The target was a MerR family transcriptional regulator from Desulfovibrionaceae. Its site combined a helical surface with two strands and the short loop connecting them.

Target sequence: MDMEKRAEAQPPSSSKRLVIAQVIEMTGLEETTVLELISLEWVSPVTTGDGHYLFETRDLYRLNKLSRLCKDLDITPTGGSIIVDLLDRVEKLEARIEEMRKLI

Starting antibody Fv: VH: QVQLVQSGAEVKKPGASVKVSCKASGYTVAAFLTHWVRQAPGQGLEWMGRIGRNESSTKYAPRLQDRVTMTRDTSTSTVYMELSSLRSEDTAVYYCARLDYKKPSYWGQGTTVTVSS VL: DVVMTQSPLSLPVTLGQPASISCKSSQSLLNEDGLTLLNWFQQRPGQSPRRLIYEASNRISGVPDRFSGSGSGTDFTLKISRVEAEDVGVYYCMQTVTDTSTFGQGTRLEIK

This is the structural model for those sequences.
């Protein structure tokens, strides 16, 4: 296959970033909740010069964790955000333990 | 409510520097881009630069990048624009502004900087 | 640098008549994320600018519906369907598609 055909079949690579409407659709979070999390610096999307937000995949994963926790535990985004931060810390510590096992 | 309040008018001599402040209230200043825009008497708007949410998102107009520095003090919710090596053509009203998603723009009241010998 | 060219630079209009302002960019304002990053601003005499239109065609809340934006790619238009006395001022287009934003030269709207 030539490069021209493959290049034309790969336009979605420019879609790694998501606009806020897509984030709302994919996570089920309210727009006001997402904007509040931005203002609190819990999530830090890239901002265009005219104020649009561009979210990366890692932001979406964190927001999905938050959305699931708020829904499953019937808690506020504030409580959910603390839990997500704690879970991320546990995951980091578990990864460090695994790396330490490789050094033994 | 979002509000931007700028420092007062300045008179400077050529070769000096000026540092204009823009105090933000009603929001976390570090969470948003702040633009600086100037307007010489009788002229149009000139974009000078923006200070971003972090250091990598701070950008300056190429024409000014050797003379302009934008900084932020989050403890006082204040953004600064410093312009060095002033010339008479730097005489202008200087604005800080925040452009927000889908919302009205927020502008400071403007700071008149006069450069004269 | 993206060059933004407005025409006309001076626009005398009779009250109640339509007005049309052109803005052309030296490159496409459609970014890689599918956003058309073109804004329109109004500056009334003695005031700070205010944003009228975002993303080429979307009115900011509180902007009268007589203001409309259109266009894509490199060619954009701001229209006022019926000019009122309070519409006197200078109108600017601004691109934010690149990291170094730029304004058009401005179009001064005056009542004949």
């Amino acid at each position: 296959m030539d490069m021209e055909k493959r290049a034309e079949a790969q336009p979605p690579s420019s879609s790694k970033r998501l606009v806020i409407a897509q984030v709302i659709e994919m996570t089920g979070l309210e727009e006001t909740t997402v904007l509040e999390l931005i203002s609190l610096e819990w999530v830090s999307p890239v901002t265009t010069g005219d104020g649009h937000y561009l979210f990366e995949t890692r932001d979406l994963y964190r927001l999905n964790k938050l959305s699931r926790l708020c829904k499953d535990l019937d808690i506020t985004p504030t409580g959910g955000s603390i839990i997500v931060d704690l879970l991320d810390r546990v995951e980091k510590l578990e990864a460090r333990i695994e790396e330490m096992r490789k050094l033994i | 409510q979002v509000q931007l309040v700028q420092s007062g008018a300045e008179v400077k001599k050529p070769g000096a520097s000026v540092k204009v402040s823009c105090k933000a209230s009603g929001y976390t200043v570090a969470a948003f881009l702040t633009h600086w825009v100037r307007q010489a008497p009788g002229q149009g708007l000139e974009w000078m630069g923006r200070i971003g949410r972090n250091e990598s998102s701070t950008k300056y107009a190429p024409r000014l990048q050797d003379r302009v520095t934008m900084t932020r003090d989050t403890s006082t919710s204040t953004v600064y624009m410093e312009l060095s090596s002033l010339r008479s053509e730097d005489t202008a009203v200087y604005y800080c502004a925040r452009l927000d998603y889908k919302k009205p723009s927020y502008w400071g009241q403007g700071t008149t900087v006069t450069v004269s010998s | 640098d993206v060059v933004m060219t407005q025409s006309p630079l001076s626009l005398p209009v009779t009250l109640g008549q339509p007005a049309s302002i052109s803005c052309k960019s030296s490159q496409s304002l459609l970014n890689e994320d599918g956003l058309t990053l073109l804004n329109w601003f109004q500056q009334r005499p003695g005031q700070s600018p205010r944003r009228l239109i975002y993303e080429a065609s979307n009115r900011i809340s509180g902007v009268p519906d007589r203001f409309s934006g259109s266009g894509s790619g490199t060619d954009f238009t701001l229209k006022i369907s019926r000019v009122e006395a309070e519409d006197v001022g200078v109108y600017y287009c601004m691109q934010t598609v690149t990291d170094t934003s730029t304004f058009g030269q401005g179009t001064r709207l005056e009542i004949k």

Residues were numbered sequentially along each chain, not by an antibody scheme. Every structure was predicted and every binding outcome inferred from those predictions, with nothing measured.

In the starting model, both antibody chains met the target's Gly49–Asp50 loop, while salt bridges reached its Arg17 and Glu31. Each candidate was compared with the baseline, the best design up to that point.

## Candidate 1

Heavy-chain L99R vs. the baseline: predicted binding was far weaker. Leu99, in CDR-H3, had rested against target Asp50, and the arginine variant could not be placed reliably. Although arginine can pair with aspartate, its long, charged side chain may have fitted poorly where leucine had packed.

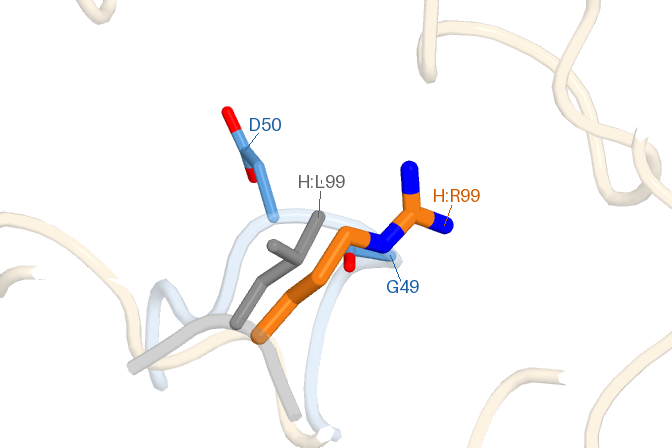
Heavy-chain L99R is overlaid on the earlier pose near target Gly49 and Asp50, with the old side chain gray, the new one orange and target residues blue. Each close-up shows one of several predicted models, with close polar atoms joined by dashes; the text goes by what most predictions agree on, which may be fewer bonds.

## Candidate 2

With light-chain T96Y present, the binder's hold was predicted to loosen greatly. Thr96, in CDR-L3, had lain against target Gly49 and Asp50. The variant had no dependable binding geometry, possibly because an aromatic ring needed more room than this loop allowed.

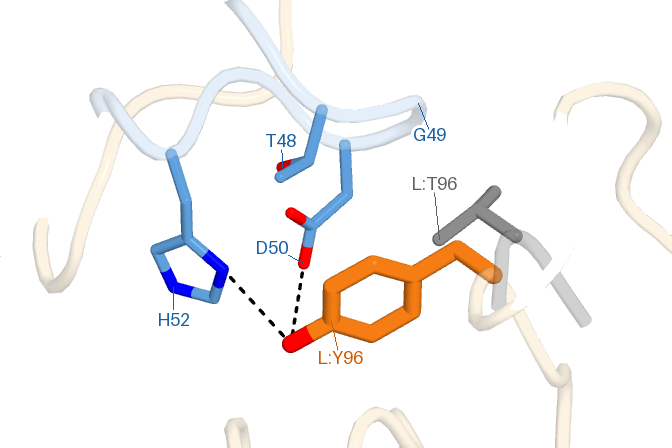
Light-chain T96Y is shown with target Thr48, Gly49, Asp50 and His52.

## Candidate 3

When heavy-chain T28N was applied, computed binding stayed about flat. At this CDR-H1 position, threonine and asparagine each hydrogen-bonded to the backbone of target Ser39. One small polar side chain apparently stood in for the other, and the baseline was retained.

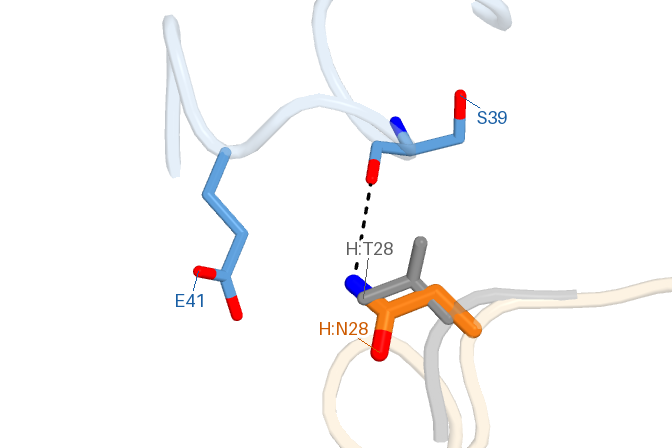
Heavy-chain T28N is shown beside target Ser39 and Glu41.

## Candidate 4

Heavy-chain L33K vs. the baseline: modelled binding was far weaker. Leu33, in CDR-H1, had packed against target Thr47, whereas lysine left the pose uncertain. Burying a charge against this neutral residue was a plausible cost.

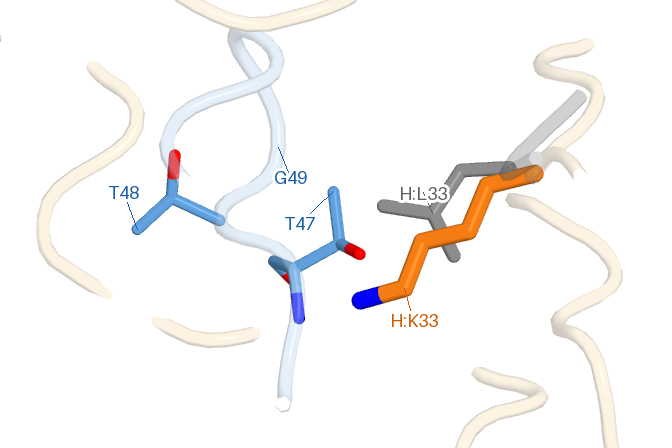
Heavy-chain L33K is overlaid on the earlier pose near target Thr47, Thr48 and Gly49.

## Candidate 5

With heavy-chain Y101H and K102Y and light-chain L35Y present, the predicted hold loosened sharply. In CDR-H3, Tyr101 had contacted target Ile20, His52 and Tyr53, and Lys102 had formed a salt bridge with target Glu31. Leu35, in CDR-L1, had touched target Val19 and His52.

No trustworthy pose emerged. The replacements shrank a ring, removed a charge and added bulk all at once, so the loss could not be assigned to any one of them.

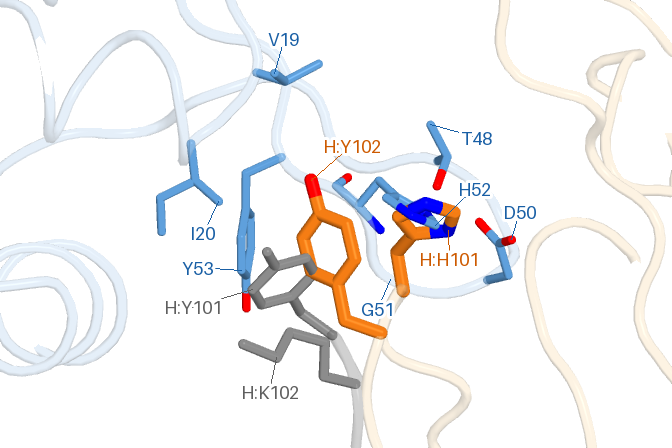
Heavy-chain Y101H and K102Y are overlaid on the earlier pose near target Val19, Ile20, His52 and Tyr53.

## Candidate 6

When heavy-chain L33P was applied, predicted binding went down steeply. Leucine's contact with target Thr47 gave way to an unresolved arrangement. Proline has less reach and constrains the backbone, and either property could have disturbed CDR-H1 packing.

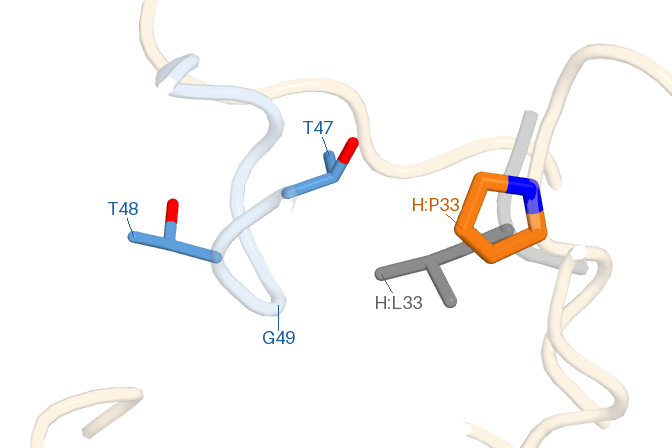
Heavy-chain L33P is overlaid on the earlier pose beside target Thr47, Thr48 and Gly49.

## Candidate 7

Heavy-chain L33E vs. the baseline: computed binding was far weaker. Again the binder could not be positioned with confidence. Since both charges and proline had fared badly, the patch at target Thr47 seemed to favor leucine's nonpolar shape. The starting design remained the baseline.

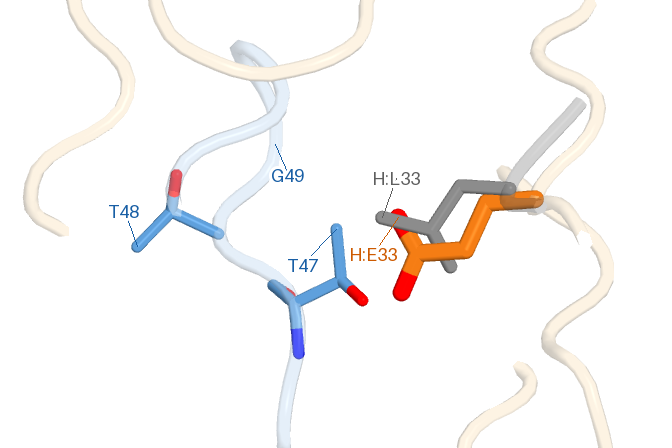
Heavy-chain L33E is overlaid on the earlier pose with target Thr47, Thr48 and Gly49.

## Candidate 8

With heavy-chain R53P present, the modelled hold tightened. Arg53, in CDR-H2, had leaned on target Ser44, while proline met target Ile38 and Thr47. Its compact nonpolar ring probably suited their methyl groups.

Other contacts shifted too. Heavy-chain Ala31 moved from target Ser39 to Leu35, and heavy-chain Leu33 and Asn54 picked up target Gly49 and Glu41, respectively. Heavy-chain Tyr101 left target Ile20, and light-chain Asp33 left target Leu54. R53P was carried forward.

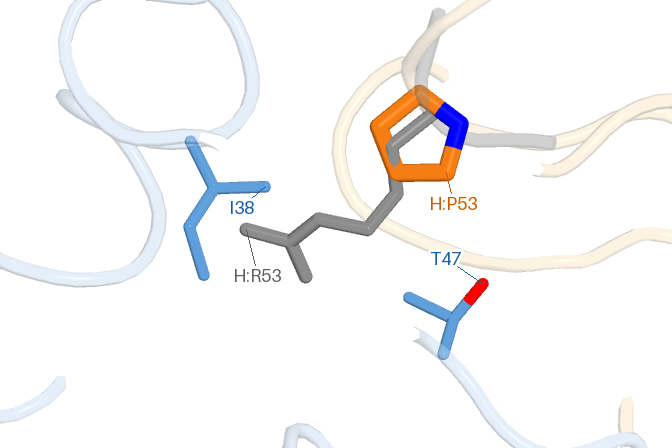
Heavy-chain R53P is shown with target Ile38 and Thr47, the old binder overlaid on the new pose.

## Candidate 9

When heavy-chain T28N, N54K and S57D were applied, predicted binding went up. Thr28 had only grazed target Ser39 in this baseline, but Asn28 hydrogen-bonded to it. In CDR-H2, position 54 exchanged packing against target Glu41 for a lysine hydrogen bond to the backbone of target Pro45. Nearby, Asp57 packed against and hydrogen-bonded to target Thr47, which serine had scarcely reached.

Longer polar side chains may have closed these gaps. T28N alone had been neutral on an earlier baseline, but no replacement was isolated on this one. All three were kept.

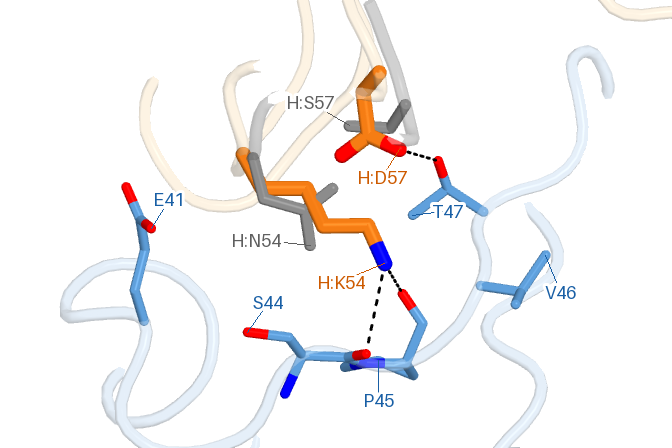
Heavy-chain N54K and S57D are shown with target Glu41, Ser44, Pro45, Val46 and Thr47.

## Candidate 10

Light-chain N39K vs. the baseline: predicted binding was far weaker. Asn39, in CDR-L1, had by now only brushed target Asp50, whereas lysine packed against it and formed a salt bridge. However, heavy-chain His35 lost its hydrogen bond and packing with target Gly49, and heavy-chain Leu99 lost target Asp50. Disturbing this grip on the loop apparently outweighed both the charge pair and new packing elsewhere.

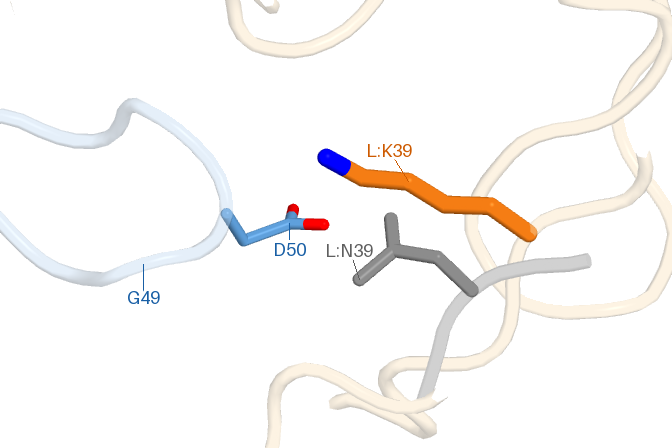
Light-chain N39K is shown beside target Gly49 and Asp50.

## Candidate 11

With heavy-chain D100Y present, the computed hold tightened. Asp100, in CDR-H3, had made only marginal contact with target Asp50 and Gly51. Tyrosine packed against target Glu31, Leu35 and Tyr53 and hydrogen-bonded to that glutamate. It likely filled unused space while removing a negative charge from acidic surroundings.

Heavy-chain Tyr101 regained target Ile20 and light-chain Asp33 regained target Leu54, although heavy-chain Pro53 lost target Thr47. D100Y joined the baseline.

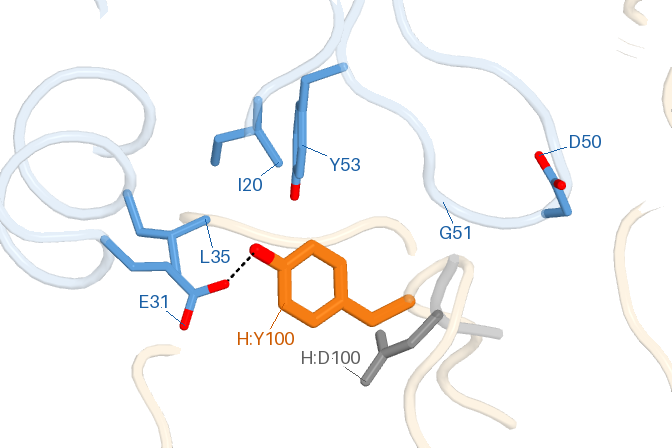
Heavy-chain D100Y is shown among target Glu31, Leu35, Asp50, Gly51 and Tyr53.

## Candidate 12

When heavy-chain L99F was applied, modelled binding stayed roughly level. Phenylalanine rested on target Asp50 as leucine had, while heavy-chain Asp57 lost its packing with target Thr47. Tolerance of this larger residue suggested that arginine's difficulty had been charge or shape more than bulk. Leucine was retained.

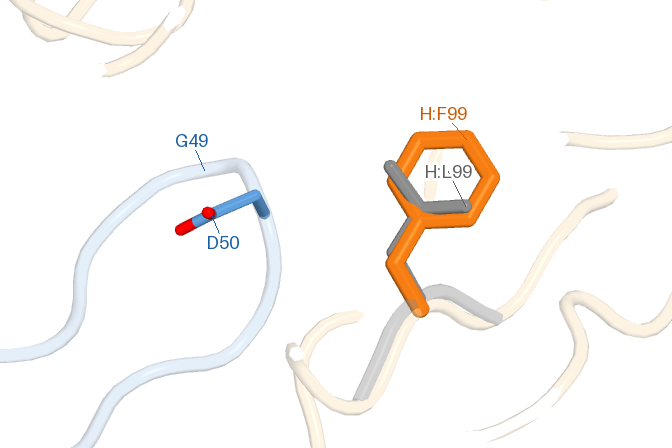
Heavy-chain L99F is shown with target Gly49 and Asp50.

## Candidate 13

Light-chain D33P vs. the baseline: predicted binding was about equivalent. Asp33, in CDR-L1, had held target Arg17 through a salt bridge, packing and a hydrogen bond to its backbone. Proline kept only the contact with target Leu54.

Heavy-chain Lys54 and Asp57 also lost their hydrogen bonds. New contacts may have compensated, including those of heavy-chain Arg50 and Pro53 with target Thr47. The replacement was not kept.

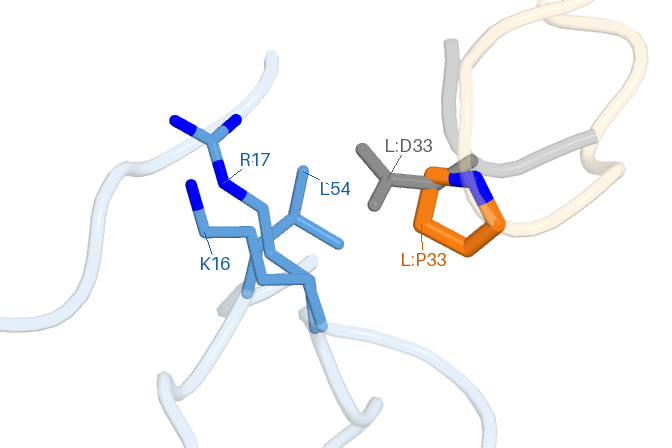
Light-chain D33P is shown near target Lys16, Arg17 and Leu54.

## Candidate 14

With light-chain E32D present, the predicted hold was essentially unchanged. Glu32, in CDR-L1, had formed a salt bridge with target Arg17, but the shorter aspartate made no consistent contact. The bridge seemed dispensable, perhaps because light-chain Asp33 also paired with that arginine. The baseline stood.

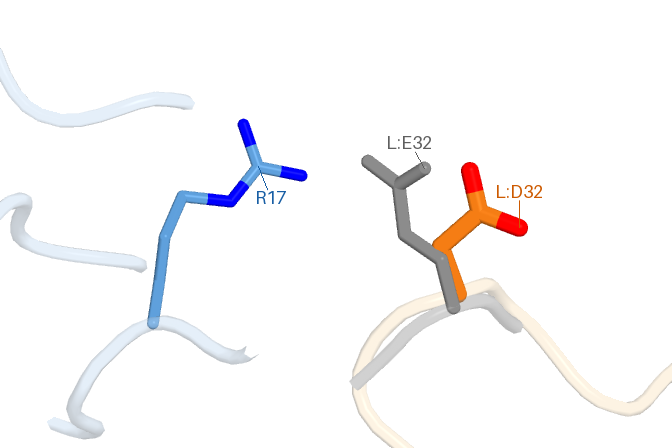
Light-chain E32D is shown with target Arg17.

## Candidate 15

When heavy-chain A30L, H35S and D57I were applied, computed binding went down. In CDR-H1, Leu30 packed against target Ser39, which alanine had hardly touched, but Ser35 lost histidine's packing and hydrogen bond at target Gly49. In CDR-H2, Ile57 merely skimmed target Thr47, giving up aspartate's hydrogen bond and packing, and Lys54 lost its bond to target Pro45.

These losses probably outweighed the contacts gained, though the replacements' separate effects were unknown. None was carried forward.

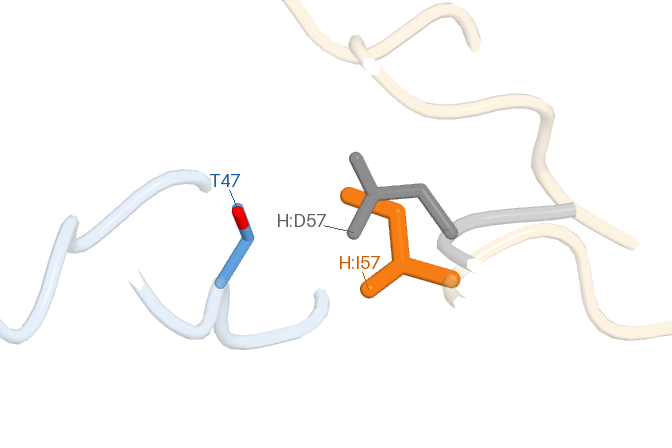
Heavy-chain D57I is shown beside target Thr47.

## Final design

The best design was candidate 11, carrying heavy-chain T28N, R53P, N54K, S57D and D100Y. It was predicted to bind far better than the start, and its interface was modelled with confidence.

Final sequence: VH: QVQLVQSGAEVKKPGASVKVSCKASGYNVAAFLTHWVRQAPGQGLEWMGRIGPKESDTKYAPRLQDRVTMTRDTSTSTVYMELSSLRSEDTAVYYCARLYYKKPSYWGQGTTVTVSS VL: DVVMTQSPLSLPVTLGQPASISCKSSQSLLNEDGLTLLNWFQQRPGQSPRRLIYEASNRISGVPDRFSGSGSGTDFTLKISRVEAEDVGVYYCMQTVTDTSTFGQGTRLEIK

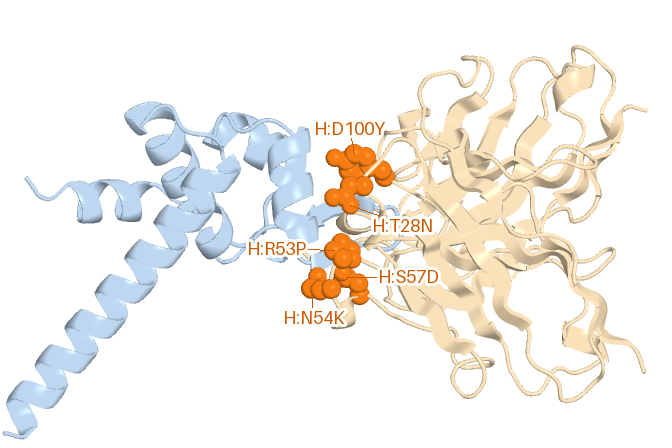
The whole final complex is shown with the target pale blue, the binder pale orange and side chains that differ from the start as orange spheres.

## What the predictions favored

The predictions favored a close fit around target Thr47 through Asp50: leucine at heavy-chain 33, leucine or phenylalanine at heavy-chain 99, and the compact light-chain Thr96 and Asn39. Heavy-chain His35 also appeared useful for its bond to the target's Gly49 backbone, though it was never varied alone.

Against the helices, they favored proline at heavy-chain 53 beside target Ile38, and tyrosine at heavy-chain 100 beside target Glu31 and Leu35. Heavy-chain Tyr101 supplied further aromatic packing, of untested individual value. The polar heavy-chain Asn28, Lys54 and Asp57 helped as a group, while either light-chain salt bridge to target Arg17 could be lost singly at little predicted cost.

The changes to avoid were charge or proline at heavy-chain 33, arginine at heavy-chain 99, tyrosine at light-chain 96 and lysine at light-chain 39. Near target Asp50, the models preferred intact packing to an added positive charge.